The binder covered a largely hydrophobic surface on a heme-binding protein from Pseudomonadota, formed by an N-terminal helix rich in leucine and phenylalanine, a second helix, and nearby loops. The starting design was a helical minibinder of 76 residues.

Target sequence: MSNPISRLFSLLGASFSVMGIRSSKEAGYRVLSDDGNMQIRLYQPMLVAETEIEADYSQAGKIGFNRLAGYIFGGNEQKQEIAMTTPVFRTAVGPIETLSTTIQSTSETNQWLMSFVMPAKFALTTLPQPSDPLVMLKSIPAKKVATLRYSGSLNQARIAEYSQILIAWLDERDIKRLSSPRSAAYDPPWTIPSLRRNEIHIDIE

Starting binder: QTLEELEKELEKAIEELERLIEESKDPELADEVAQNFEMRFQYLYNSVEDGSEEERKAAIKKLISIVEKKKEKLKQ

Predicted starting complex, target first:
Amino acid sequence: MSNPISRLFSLLGASFSVMGIRSSKEAGYRVLSDDGNMQIRLYQPMLVAETEIEADYSQAGKIGFNRLAGYIFGGNEQKQEIAMTTPVFRTAVGPIETLSTTIQSTSETNQWLMSFVMPAKFALTTLPQPSDPLVMLKSIPAKKVATLRYSGSLNQARIAEYSQILIAWLDERDIKRLSSPRSAAYDPPWTIPSLRRNEIHIDIE
Amino acid sequence: QTLEELEKELEKAIEELERLIEESKDPELADEVAQNFEMRFQYLYNSVEDGSEEERKAAIKKLISIVEKKKEKLKQ
Repeated sequence: MSNPISRLFSLLGASFSVMGIRSSKEAGYRVLSDDGNMQIRLYQPMLVAETEIEADYSQAGKIGFNRLAGYIFGGNEQKQEIAMTTPVFRTAVGPIETLSTTIQSTSETNQWLMSFVMPAKFALTTLPQPSDPLVMLKSIPAKKVATLRYSGSLNQARIAEYSQILIAWLDERDIKRLSSPRSAAYDPPWTIPSLRRNEIHIDIE
Repeated sequence: QTLEELEKELEKAIEELERLIEESKDPELADEVAQNFEMRFQYLYNSVEDGSEEERKAAIKKLISIVEKKKEKLKQ
């Protein structure tokens, strides 16, 4: 049973989400194709702060979030507070087999990559340097991305399930995948599950 | 002050912050304030989820302080 703080914060967080007090800032993109809960998007270039974590799925989420949040709260050489965007990306890290973007079972890996998207106004040269050596800044070029949107709880099993659905959707259309799937979270963990926006993203040709 | 009393105080502070966000004449600032508070909440929750009652109380007090700062930012 969760402690009283956990229950209270879950209810309060849900209140914020229900009232529409969710940040509207996202990584920028244009929709190229819209098919229900699946889209093909053209993302503009983005900068990310990212960190690799060795832990199980749940613990990796907490560690990664706090490292990256620490950076944007002023854990940098300029002690600069940086605005948050969505989504928060998480992907399993491991050997990528030849020509295969086979989803590694999340239950089989303890290595994770988590990323925050930096506000569009920054360039790699203007982002302050992280104080934490485990936080790295990267530039990601413009690219096409297939996305699948779903609601409900965010966990390993559901990420694997929806990743397979998006892969099958792409394979049926003969669209070449250029990356393994990554999870994109748009809401904090206390948002009412039916209101959560979760996505699977796969880079495509 | 008990954990329950602190939780009720935080709830009231959050309700007032929500009202100020909804009534704000600066929607971009209001969205930034809302998201930043949610992140501060998650950060502190992650830090004290398995902590002592005293650590949890300290986190709630810090959150109340953060809410009051956000309320002031919206009043400017």

All structures and binding effects here were computed from modelled interfaces, not measured. Each mutant was compared with its parent, the best design up to that point. Residues belong to the binder unless identified as the target's.

## Mutant 1: Asp31Gly and Arg56Gln

Asp31Gly with Arg56Gln appeared beneficial to predicted binding. In helix 2, Asp31 had only grazed target Arg22, Ser23 and Ser24, and glycine stayed similarly marginal. In helix 3, Arg56 had rested on target Ile5, whereas glutamine just brushed target Asn3. Elsewhere, Ile21 and Ala34 gained contact with target Phe16, and Glu38 formed a hydrogen bond to target Trp190. The benefit may have come from this resettling, though neither mutation could be credited alone. The mutant became the parent.

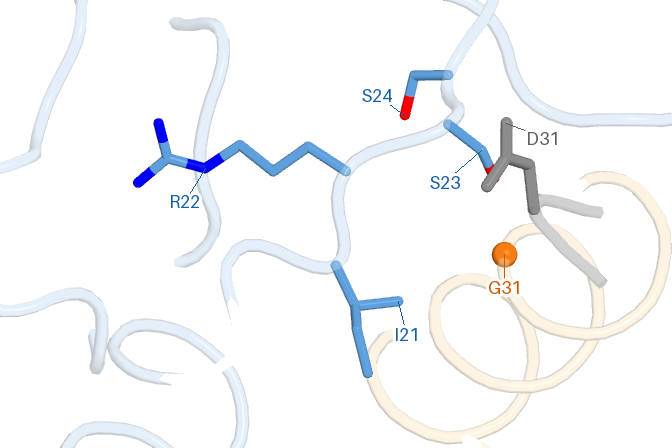
Asp31Gly, with the old residue in gray, the new in orange, and target Ile21, Arg22, Ser23 and Ser24 in blue. In every panel, a dashed line is a polar contact in that particular model; the text follows the consensus of the predictions, so the two can differ.

## Mutant 2: Phe41Lys and Asn46Ala

For Phe41Lys with Asn46Ala, the computed call was far worse. In helix 2, Phe41 had nestled among target Leu8, Phe9, Leu12 and Trp190, while Asn46 had hydrogen-bonded to target Asn66. The mutant could not be placed reliably on the target. A charge in that oily pocket and the loss of a bonding amide were both plausible causes.

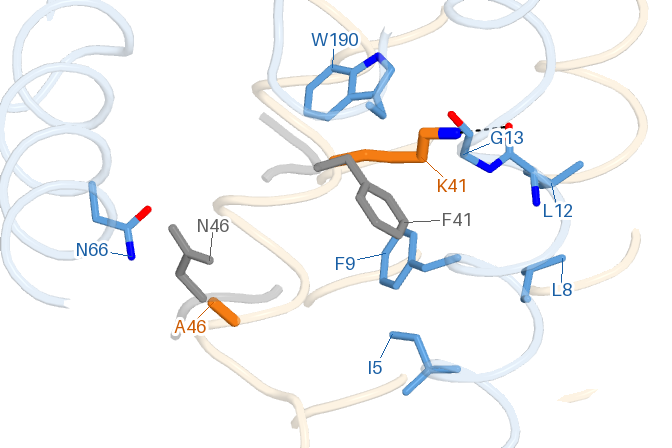
Phe41Lys and Asn46Ala, with target residues including Phe9, Leu12, Asn66 and Trp190.

## Mutant 3: Glu7Tyr and Tyr43Leu

When Glu7Tyr and Tyr43Leu were introduced, the modelled complex was much weaker. Tyrosine at position 7 in helix 1 touched target Pro4 and Ile5 but gave up a salt bridge to target Arg7. In helix 2, Leu43 still met target Asn66 and Phe73, but lacked the backbone hydrogen bond Tyr43 had made to that asparagine. Either polar loss could have mattered.

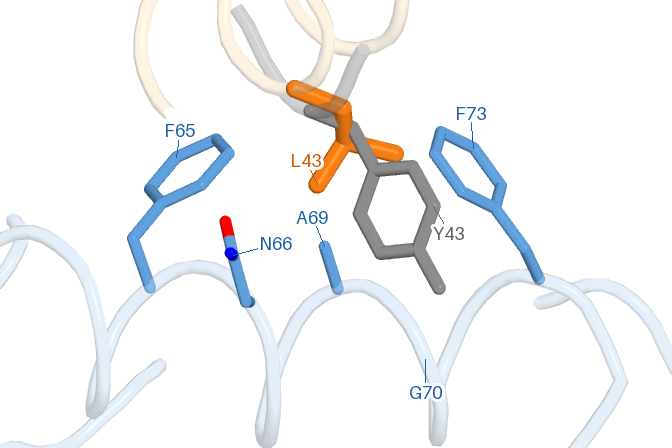
Tyr43Leu beside target Phe65, Asn66, Ala69, Gly70 and Phe73.

## Mutant 4: Gln35Leu and Arg40Tyr

Engineered into the parent, Gln35Leu and Arg40Tyr greatly loosened predicted binding. In helix 2, position 35 traded a hydrogen bond to target Ser24 for contact with target Pro188. Position 40 stayed against target Phe73 but lost its salt bridge to target Glu81. The added nonpolar surface apparently did not repay these losses.

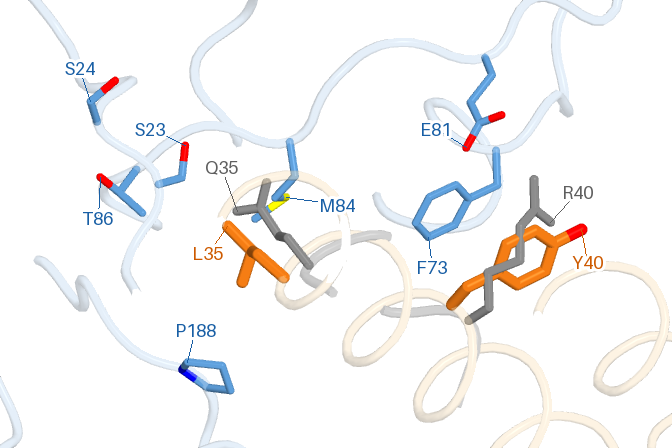
Gln35Leu and Arg40Tyr, with target residues including Ser24, Phe73, Glu81 and Pro188.

## Mutant 5: Leu10Ile and Phe41Asn

Were the binder to take on Leu10Ile and Phe41Asn, the expected result would be a large loss of binding. In helix 1, Ile10 kept target Leu8 and added target Leu12. Asn41 replaced the ring's hydrophobic contacts with a hydrogen bond to the backbone of target Phe9. The binder shifted, and helix 1 lost its hold on target Pro4 and Arg7. Together with mutant 2, this suggested that polar side chains suited position 41 poorly, though neither mutant isolated it.

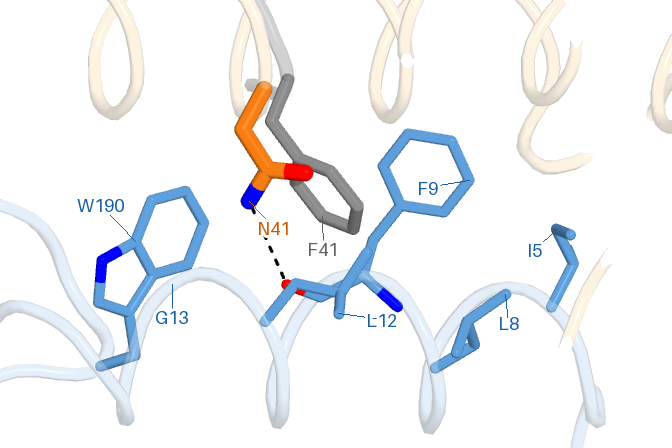
Phe41Asn, with target residues including Leu8, Phe9, Leu12 and Trp190.

## Mutant 6: Glu18Leu and Ser47Gln

In the Glu18Leu and Ser47Gln variant, predicted recognition of the target was poorer. Leu18 in helix 1 lay against target Ser15, Phe16 and Met19, as glutamate had, but could not hydrogen-bond to the serine. In helix 2, the longer Gln47 lost the bond from Ser47 to target Asn66. Either missing bond may have contributed.

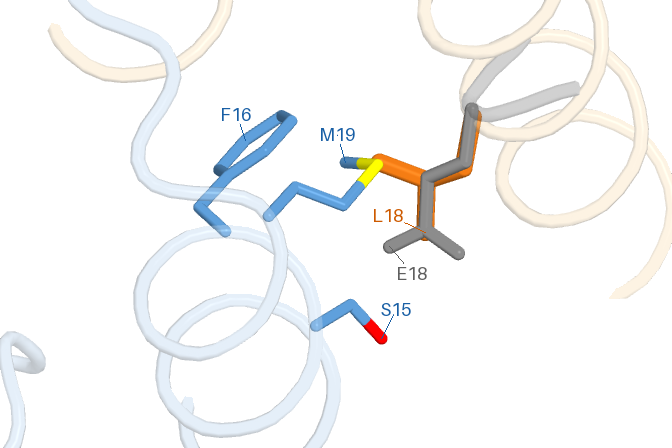
Glu18Leu beside target Ser15, Phe16 and Met19.

## Mutant 7: Arg40Tyr

Arg40Tyr alone appeared strongly detrimental to predicted binding. Tyrosine again kept target Phe73 and forfeited the salt bridge to target Glu81, while helix 1 lost contacts with the target's leucines. This mutation was thus enough for a large loss without Gln35Leu, probably because arginine supplied both a nonpolar stem and a complementary charge.

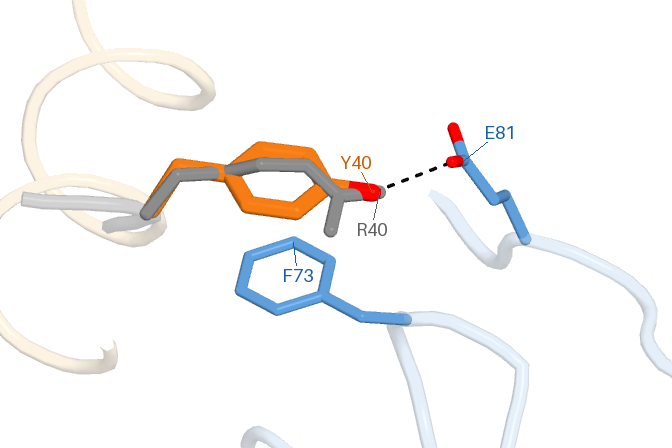
Arg40Tyr beside target Phe73 and Glu81.

## Mutant 8: Asn36Arg

For Asn36Arg, the prediction came out far worse. Asn36 in helix 2 had no stable partner, whereas arginine touched target Phe73, paired with target Glu81 and bonded to the backbone of target Ile72 and Ile82. These gains did not explain the result. Contacts with target Leu12, Phe16 and Met84 were lost elsewhere, so accommodating arginine may have disturbed more valuable packing.

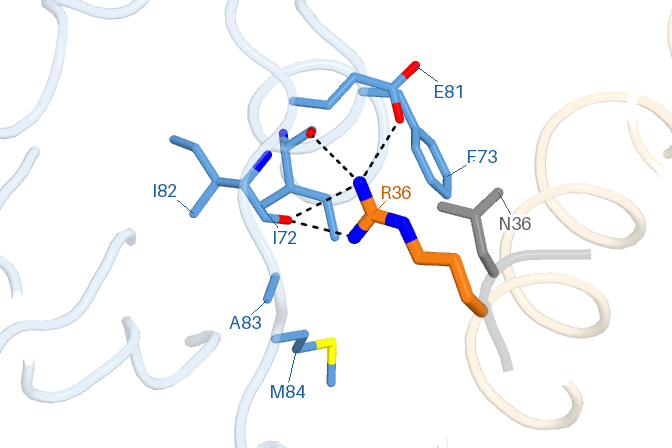
Asn36Arg, with target residues including Ile72, Phe73, Glu81 and Ile82.

## Mutant 9: Ala34Lys

When Ala34Lys was introduced, the complex was predicted to be tighter. Ala34 in helix 2 had reached only target Phe16. Lysine extended to target Met19 and Ile21 as well, and hydrogen-bonded to the latter's backbone. Its long hydrocarbon stem and polar tip seemed to suit this edge of the hydrophobic patch, outweighing lost bonds to target Ser15 and Ser24. This mutant became the parent, retaining Asp31Gly and Arg56Gln.

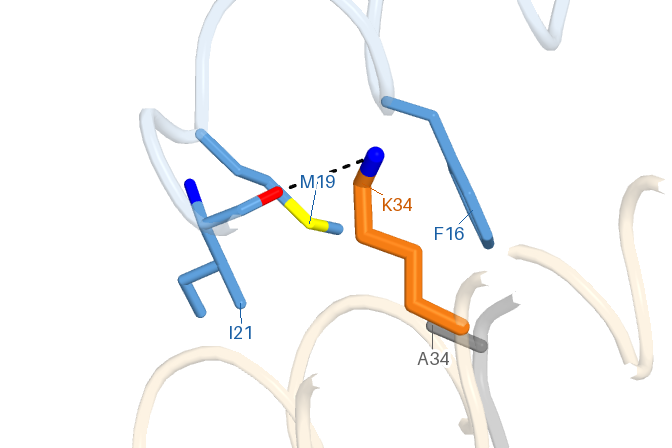
Ala34Lys beside target Phe16, Met19 and Ile21.

## Mutant 10: Leu17Phe

Built into the parent, Leu17Phe roughly preserved predicted binding. Leu17 in helix 1 had scarcely reached target Phe16, and the larger ring now leaned on it. However, Lys34 lost packing against target Ile21, as did Phe37 against target Leu12. Gains and losses may have cancelled, and the mutation was not kept.

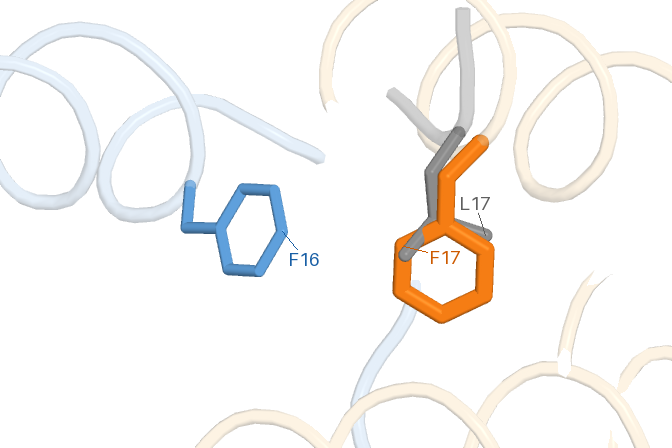
Leu17Phe beside target Phe16.

## Mutant 11: Glu49Leu

Were the binder to adopt Glu49Leu, a loss of binding would be expected. Glu49, in the loop after helix 2, had formed a salt bridge with target Lys62, while leucine merely skimmed target Asn3. Losing the charge pair was the likely cost, despite some new packing elsewhere.

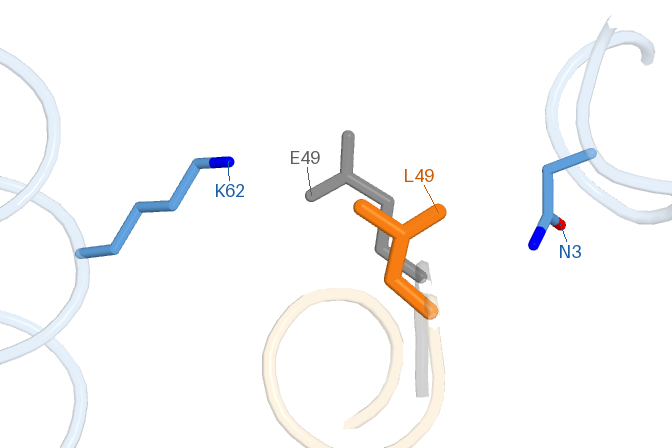
Glu49Leu with target Asn3 and Lys62.

## Mutant 12: Glu38Trp

In the Glu38Trp variant, modelled recognition was far poorer. Glu38 in helix 2 had touched target Phe16 and hydrogen-bonded to target Trp190. Tryptophan lay against target Pro188 and Trp190 but kept neither of those interactions, and Lys34 lost its bond to the target backbone. The bulky ring may have unsettled its neighborhood.

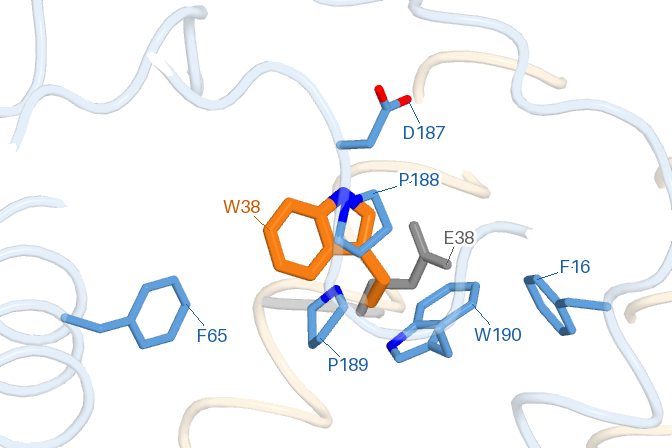
Glu38Trp, with target residues including Phe16, Pro188 and Trp190.

## Mutant 13: Glu22Arg

Glu22Arg appeared largely inconsequential for predicted binding. Glu22 in helix 1 had rested on target Met19, and arginine only grazed target Ile21. Tolerance of a charge reversal suggested a peripheral position. The parent was retained.

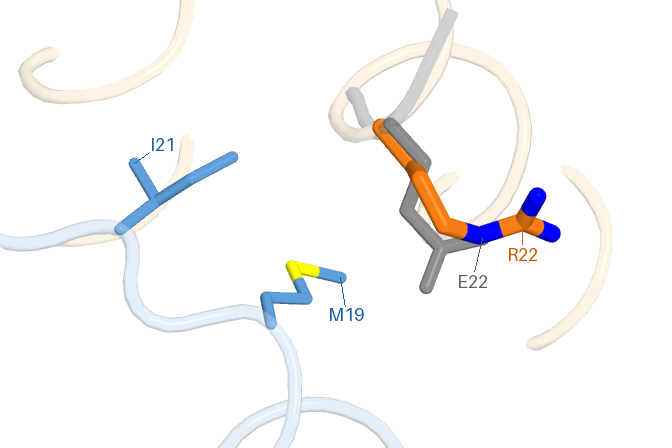
Glu22Arg with target Met19 and Ile21.

## Mutant 14: Lys25Glu

For Lys25Glu, the computed call was no real difference, and the parent stayed. Neither side chain at this loop position engaged the target steadily. As in mutant 13, the salt bridge from Glu32 to target Lys25 disappeared, suggesting that it contributed little.

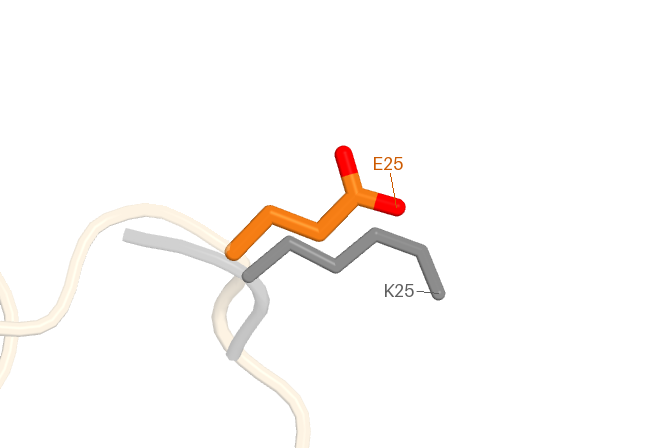
Lys25Glu, with no target residue near enough to be drawn.

## Mutant 15: Met39Tyr and Phe41Met

With Met39Tyr and Phe41Met introduced, the predicted complex was weaker. Flexible Met39 in helix 2 had fitted among target Phe65, Ile72, Phe73, Met84 and Phe116. Tyrosine left target Ile72, Phe73 and Phe116 and bonded to the backbone of target Asp187. Met41 kept target Phe9 and Trp190 but lost target Leu8 and Leu12. Both pockets seemed less well filled, though their effects could not be separated.

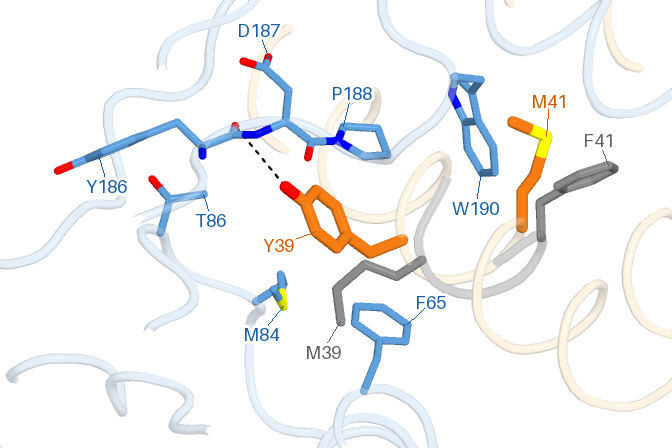
Met39Tyr and Phe41Met, with target residues including Phe65, Met84, Asp187 and Trp190.

## Mutant 16: Glu38Gln and Tyr45Glu

Engineered into the parent, Glu38Gln and Tyr45Glu sharply loosened modelled binding. Gln38 kept glutamate's neighbors but not its hydrogen bond to target Trp190. Further along helix 2, Glu45 gained a bond to target Ser6 but put a charge against target Ile5 and Phe9, where the tyrosine ring had been. Either change could have been costly.

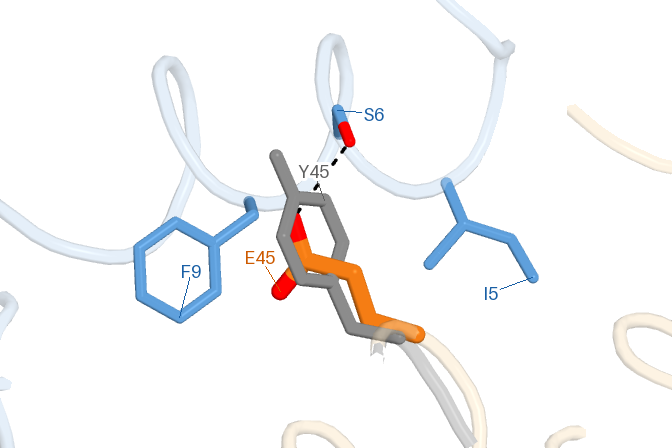
Tyr45Glu beside target Ile5, Ser6 and Phe9.

## Mutant 17: Phe37Asp and Tyr45Asn

Were the binder to carry Phe37Asp and Tyr45Asn, predicted binding would fall steeply. Phe37 in helix 2 had covered target Leu12 and Phe16, whereas aspartate found no lasting partner. Asn45 kept target Ile5 but lost target Phe9. The binder moved on the target, plausibly because small polar groups could not replace aromatic rings along the target's hydrophobic helix.

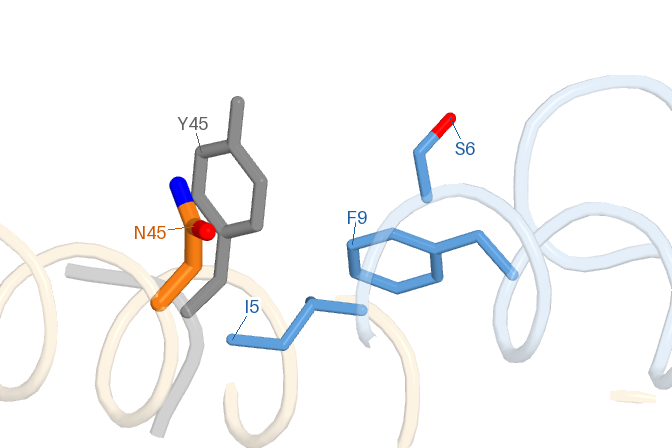
Tyr45Asn beside target Ile5, Ser6 and Phe9.

## The final design and the target's preferences

The best design was mutant 9, carrying Asp31Gly, Ala34Lys and Arg56Gln. It was predicted to bind far better than the start, with a confidently modelled interface.

Final binder: QTLEELEKELEKAIEELERLIEESKDPELAGEVKQNFEMRFQYLYNSVEDGSEEEQKAAIKKLISIVEKKKEKLKQ

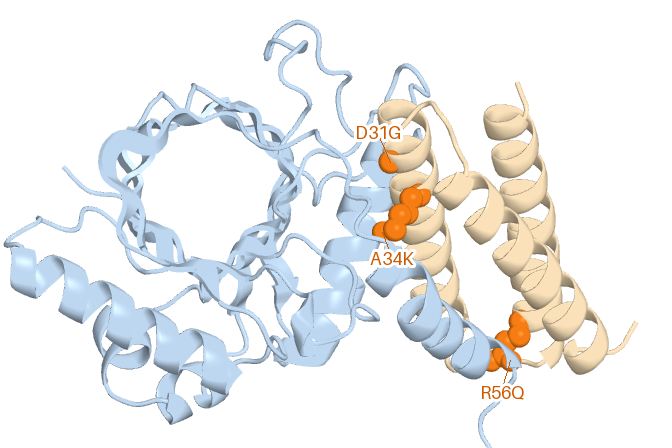
The final complex, with the target pale blue, the binder pale orange, and side chains that differ from the start as orange spheres.

The predictions favored an interface carried by helix 2 and supported by helix 1. Aromatic side chains at 37, 41 and 45 suited the target's N-terminal helix, and methionine at 39 suited the pocket around target Phe65 and Phe73, although this evidence came from paired mutations. Single mutations supported lysine at 34 reaching the backbone of target Ile21, glutamate at 38 for target Trp190, arginine at 40 for target Glu81, and glutamate at 49 for target Lys62. Less directly, the predictions favored keeping hydrogen bonds from 43, 46 and 47 to target Asn66, and Gly31 with Gln56 as a pair. Positions 17, 22 and 25 tolerated the substitutions tried.

The predictions argued against polar replacements for the aromatic anchors, trading the supported polar contacts for hydrophobic bulk, and large side chains at 36 or 38 whose new contacts came at the expense of existing ones.